Cold shock protein CspA poses an awkward chemical problem. The site in question is a sheet of exposed aromatic rings bordered by lysines and an aspartate, so a binder has to cover a greasy surface while accommodating the charges around it.

The target sequence: MAHYTGTVKWFNNAKGYGFLGHDGGADVFVHYSSIQTEGYKTLKEGDEVTFDIIQGDKGPQADRVEMRHGKTPSSGRTLNSDGHSTELAG

The starting binder, a 123-residue nanobody: QVQLVESGGGVVQPGRSLRLSCAASGFTGSWIYQGWYRQAPGKQRELVASIFSFDGIKNYADSVKGRFTISRDNSKNTMYLQMNSLKPEDTAVYYCARDDYDFSTLKPTDEYWGQGTQVTVSS

The two are predicted to dock like this:
Amino acid sequence: MAHYTGTVKWFNNAKGYGFLGHDGGADVFVHYSSIQTEGYKTLKEGDEVTFDIIQGDKGPQADRVEMRHGKTPSSGRTLNSDGHSTELAG
Amino acid sequence: QVQLVESGGGVVQPGRSLRLSCAASGFTGSWIYQGWYRQAPGKQRELVASIFSFDGIKNYADSVKGRFTISRDNSKNTMYLQMNSLKPEDTAVYYCARDDYDFSTLKPTDEYWGQGTQVTVSS
């Protein structure tokens, strides 16, 4: 089981699912139950995460999803903001 | 051309059962999420139960756990909600919803809704 670093493409908090992006391949389905953060099982577009990928019949699925420790040492971004993050087209 | 059609609603006494169906037709994409929602008069629409295609995980609102069961018959492209031990507070219009996903975009391709079926539990 390979371990990856990537970013949250989008996550629907009301429905509890979304997709993760990474440089190694196609977007990866994530369900809130695979998020390892206790008491806070949601993600926001642009969050940096680490995860394993399980190859299923429907496609790649994330497991053991964790927020990267220390990714924002000074803080200043809110996870609750509208998330007008940098576009990935560049 | 794509369509979700709910059926199985009606008027029943408390303690009785109903089974709702949500038949899908005309879809060419792959479903990732299906759910049952309900909306009572004067209230916001709320999730009742959901199911995901990737892992088969089912979720239920606390108010219906142990009484309602979501299931799907893939051969008929139909989702079901078995509602047992119905209570007056279950009175609502019940909607089915479906998300498909296109891996070439950053978002689901479409969110689809049925027209709803009325469930009335008279006290």

All structures and effects on binding here are computed, not measured. Numbering runs sequentially along each chain, with no antibody scheme. Each mutant is made from the parent, the best design so far, and replaces it only by ranking higher.

## D99K/Y101N

In the binder's CDR3, D99 forms a salt bridge with target K15 and a hydrogen bond to target Y17, while Y101 rests on target F19. The prediction is that D99K/Y101N greatly diminishes binding. No reliable pose emerges. Repulsion between lysines and the loss of a ring could both contribute.

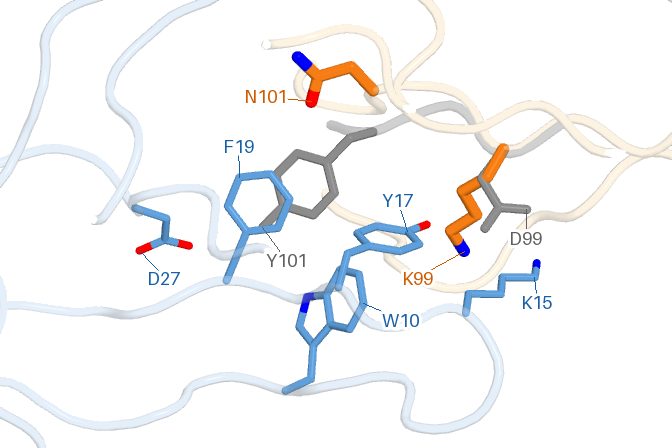
D99K/Y101N overlaid on the parent's pose near target K15, Y17 and F19, with old side chains gray, new ones orange and target residues blue. Only one of the repeated predictions is pictured each time, with dashes for its possible hydrogen bonds; the text follows the consensus of the predictions, so the two can differ.

## D99Y

Here only D99, the partner of target K15 and Y17, changes. D99Y makes predicted binding far weaker, and the binder's placement becomes uncertain. Tyrosine can still hydrogen-bond, so the position probably needs aspartate's charge, its small size, or both.

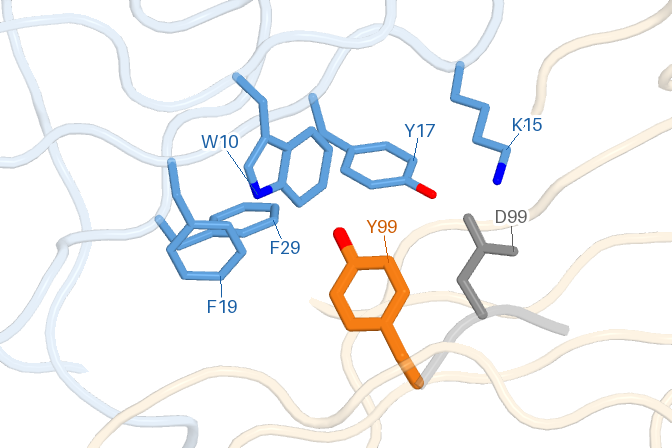
D99Y beside target W10, K15 and Y17.

## D99W/E111R

Binder D99 and E111 both form salt bridges with target K15. D99W/E111R is a large predicted impairment, with no dependable pose. Trading both acids for a bulky ring and a positive charge plausibly leaves that lysine without a partner.

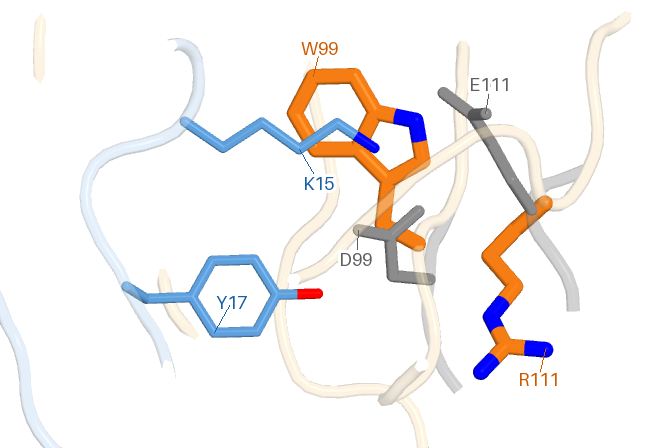
D99W/E111R overlaid on the parent's pose near target K15 and Y17.

## Y33D/F54H

Y33 in CDR1 lies against target K15 and Y17, and F54 in CDR2 against target F29, K58 and G59. The binder carrying Y33D/F54H is predicted to fall far short of the parent. Its pose is unresolved, but both replacements are more polar and likely cover the target's rings poorly.

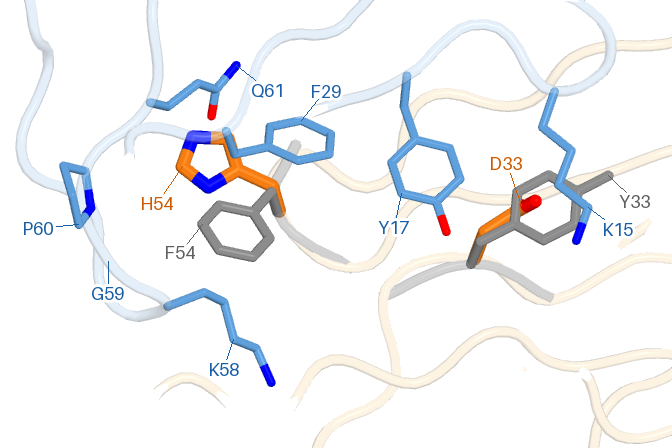
Y33D/F54H overlaid on the parent's pose near target K15, Y17, F29 and K58.

## F52P/F103L

F52 in CDR2 touches target Y17, F29 and H31, whereas F103 in CDR3 has no consistent contact. With F52P/F103L, modelled engagement is reduced and no clear pose remains. Proline removes a ring and constrains the backbone, a plausible cause, though the two mutations cannot be separated.

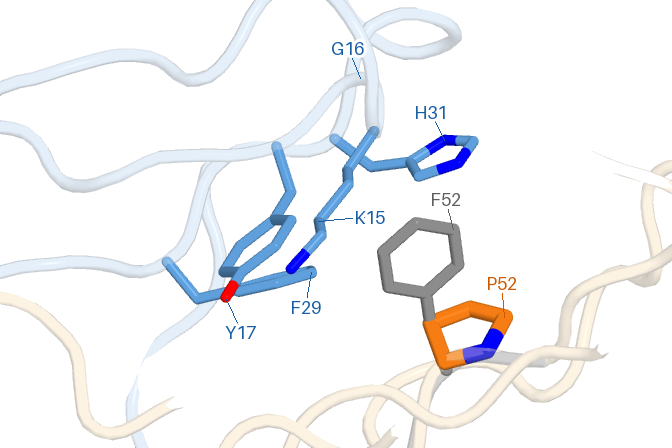
F52P overlaid on the parent's pose near target Y17, F29 and H31.

## Y33N

This mutation removes only the binder ring lying against target K15 and Y17. By the model's account, Y33N likely diminishes binding. The new contacts are uncertain, but asparagine is probably too short to cover the same surface.

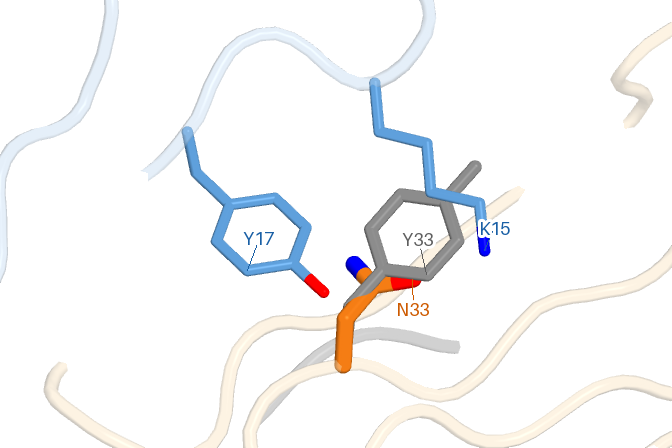
Y33N beside target K15 and Y17.

## F54E

Binder F54 sits against target F29, K58 and G59. F54E makes computed binding weaker, without a trustworthy pose. An acid near a lysine looks attractive, yet any attraction apparently fails to repay the lost aromatic packing.

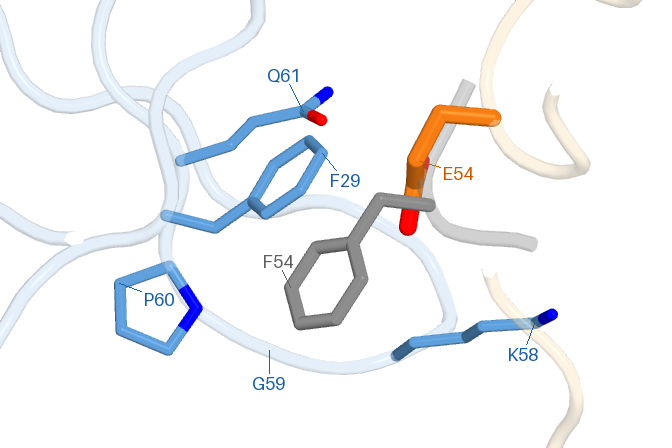
F54E beside target F29, K58 and G59.

## Y101L/L106K

In CDR3, Y101 covers target F19, and the backbone of L106 hydrogen-bonds to target W10. For predicted binding, Y101L/L106K is a probable wash, so the parent stays. L101 still meets target F19, while K106 has no lasting contact. A nonpolar side chain may be enough at position 101.

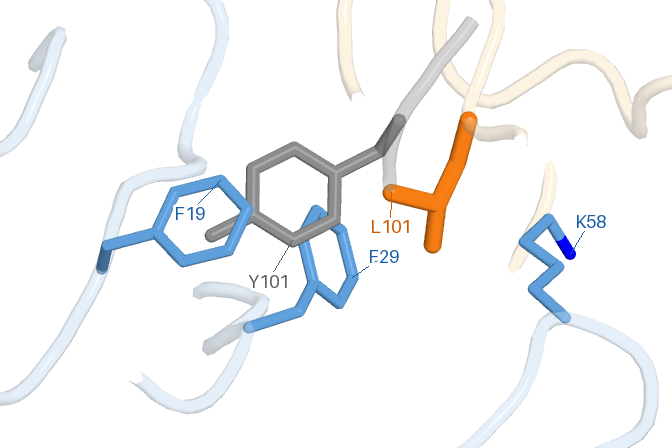
Y101L near target F19, F29 and K58, with the parent overlaid on the new pose.

## D55G/K107Y

D55 in CDR2 only grazes target F29, H31 and Q61, and K107 in CDR3 brushes target W10. The binder carrying D55G/K107Y is predicted to outperform the parent, and takes its place.

G55 keeps a faint contact with target Q61, and Y107 has no consistent partner, so these contacts do not explain the gain. Removing charges from the edge of an aromatic patch may make it easier to bury.

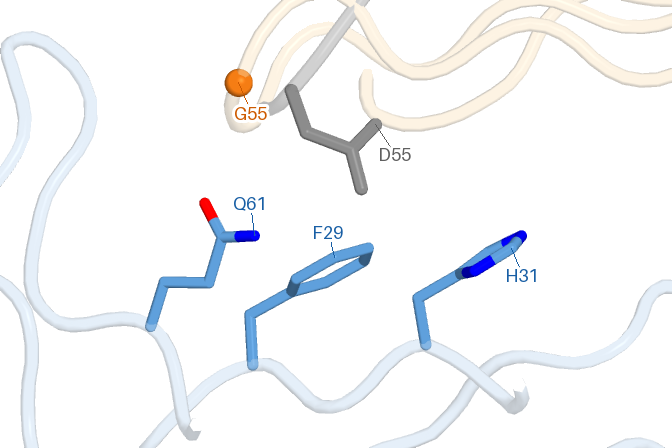
D55G beside target F29, H31 and Q61.

## F54E/P108E

In the new parent, F54 reaches target F19, F29, K58, G59 and Q61, while P108 in CDR3 skims target W10. Modelled engagement is sharply reduced by F54E/P108E, and the pose is unresolved. Both acids would likely have to shed water near aromatic rings, which is costly.

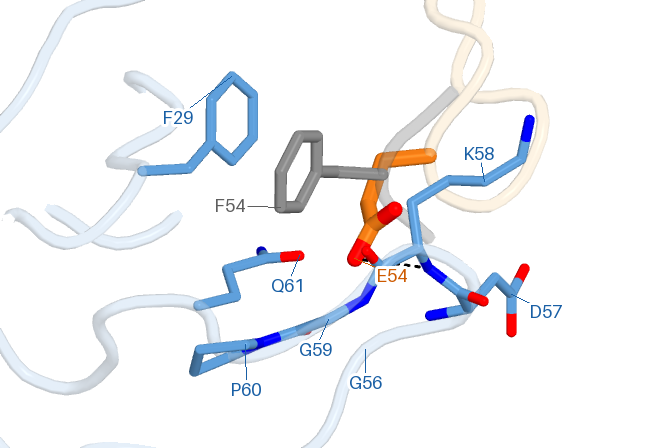
F54E near target F29, K58, G59 and Q61.

## F52Q/I57T

Binder F52 spans target Y17, F29 and H31, and I57 in CDR2 leans on the same histidine. According to the model, F52Q/I57T greatly diminishes binding. No reliable pose is found, but making both residues polar probably erodes their shared hydrophobic surface.

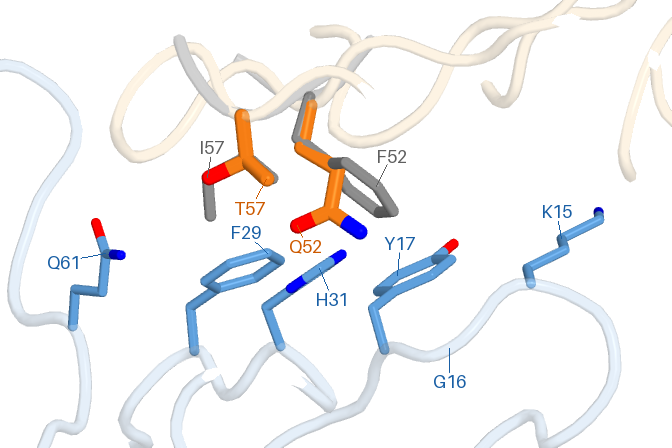
F52Q/I57T overlaid on the parent's pose near target Y17, F29 and H31.

## F54D

This mutation replaces the binder ring nestled among target F19, F29, K58, G59 and Q61. F54D makes predicted binding far weaker and leaves the placement uncertain. Like glutamate, aspartate seems unable to stand in for a broad nonpolar face.

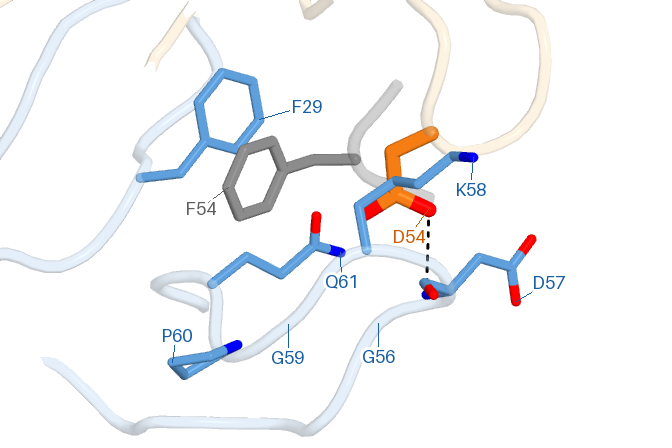
F54D near target F29, K58, G59 and Q61.

## I57A

Binder I57 presses against target H31. I57A is a predicted impairment. Alanine still touches the histidine, binder G55 gains a backbone hydrogen bond to target Q61, and binder N59 settles against target Y32. Those additions apparently do not offset the lost bulk.

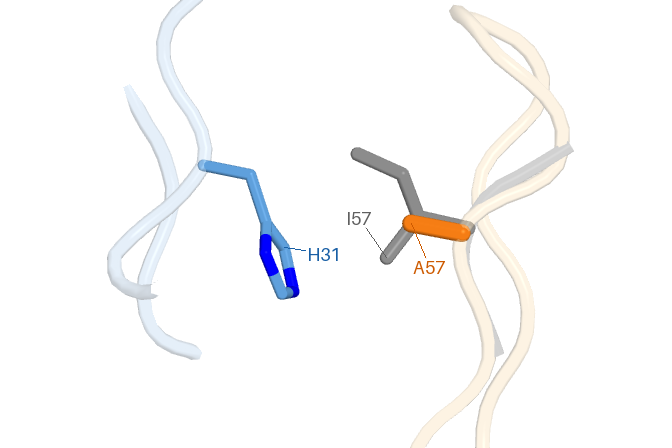
I57A beside target H31, with the parent overlaid on the new pose.

## I57L

The same isoleucine on target H31 now becomes its isomer. The binder carrying I57L is expected to bind about as well as the parent, which stays. Leucine keeps the contact, suggesting that nonpolar bulk matters more here than branching.

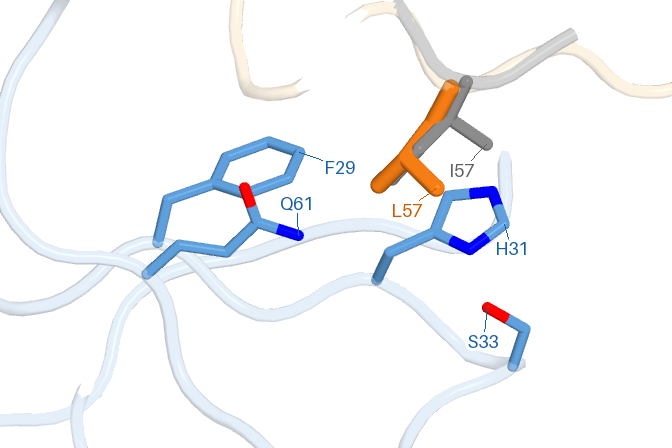
I57L near target F29 and H31.

## I32V/L106S

I32 in CDR1 sits on target Y17, F19 and F29, while L106 has no stable contact in this parent. Modelled engagement improves with I32V/L106S, which becomes the parent.

V32 keeps the same partners, S106 hydrogen-bonds to target D27, and the backbone of binder G55 bonds to target Q61. A small hydroxyl suits an exposed aspartate, although either mutation could contribute.

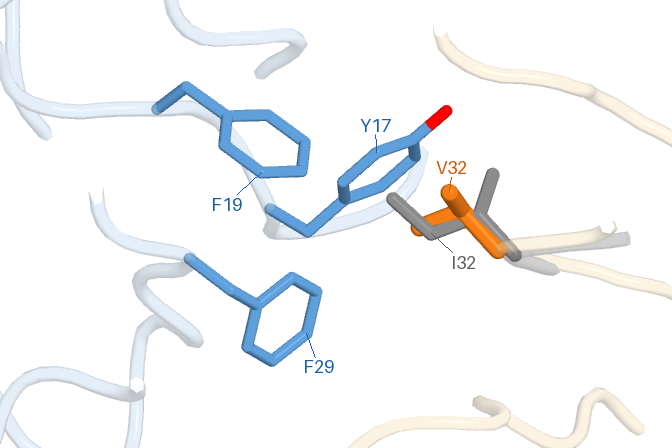
I32V beside target Y17, F19 and F29.

## V32I/S104E

Binder V32 touches target Y17, F19 and F29, and S104 in CDR3 has no regular partner. From what the model says, V32I/S104E leaves binding about the same, so the parent is kept.

I32 meets the same rings, and E104 finds no steady partner. Elsewhere, binder T105 gains a backbone hydrogen bond to target K9, and S106 nestles against target F19 and D27. Binder Y101 loses a hydrogen bond to target D27, and F103 leaves target F19. These shifts may cancel out.

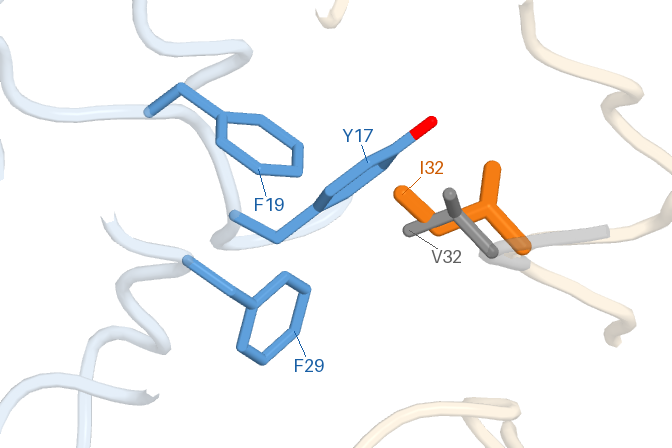
V32I beside target Y17, F19 and F29.

## F103E

In this parent, F103 rests on target F19. F103E makes predicted binding stronger and is carried forward. E103 forms a salt bridge with target K58, binder S53 moves against that lysine, and binder Y107 meets target W10. The acid probably helps here because it reaches the lysine while the binder's F54 ring stays in place.

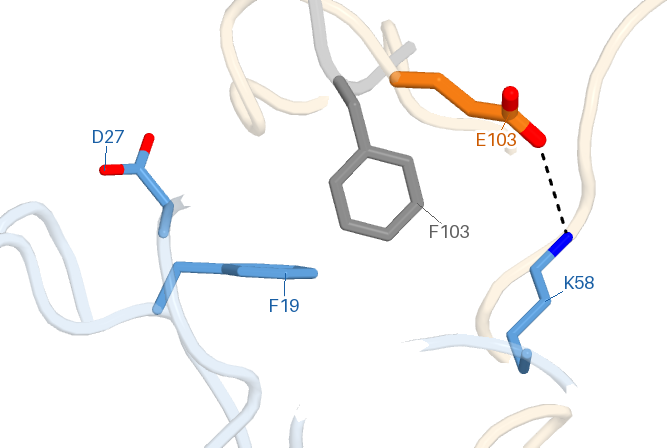
F103E near target F19, D27 and K58.

## What CspA wants from a binder

The best design overall carries I32V/D55G/F103E/L106S/K107Y and is predicted to bind far better than the start, with a confidently modelled interface.

Its sequence: QVQLVESGGGVVQPGRSLRLSCAASGFTGSWVYQGWYRQAPGKQRELVASIFSFGGIKNYADSVKGRFTISRDNSKNTMYLQMNSLKPEDTAVYYCARDDYDESTSYPTDEYWGQGTQVTVSS

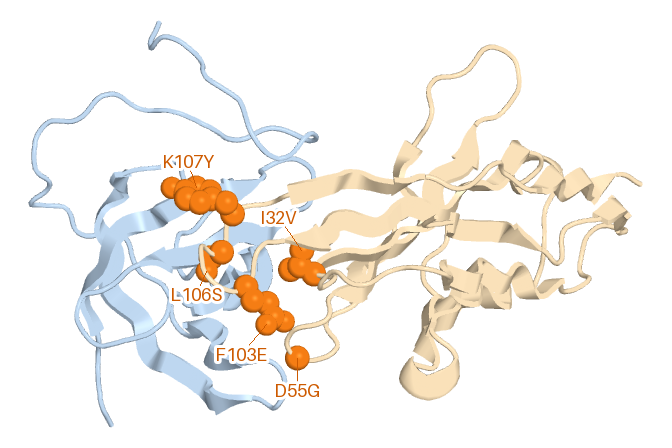
The final complex, with the target pale blue, the binder pale orange and side chains that differ from the start as orange spheres.

The predictions favor a nonpolar center, with binder rings Y33, F52 and F54 covering target Y17, F19, F29 and H31. Position 57 prefers isoleucine or leucine to alanine. Position 32 appears to accept valine or isoleucine, and position 101 tyrosine or leucine.

Around that center, they favor matched polar partners: binder D99 and E111 for target K15, E103 for target K58, and S106 for target D27. Single mutations support the choices at binder positions 33, 54, 57, 99 and 103, while the others rest on contacts and paired mutations.

The changes to avoid are swapping the central rings for polar side chains and replacing binder D99 with something bulky or positive. Placement of charge matters too: near the same target lysine, an acid weakens predicted binding at position 54 and strengthens it at position 103.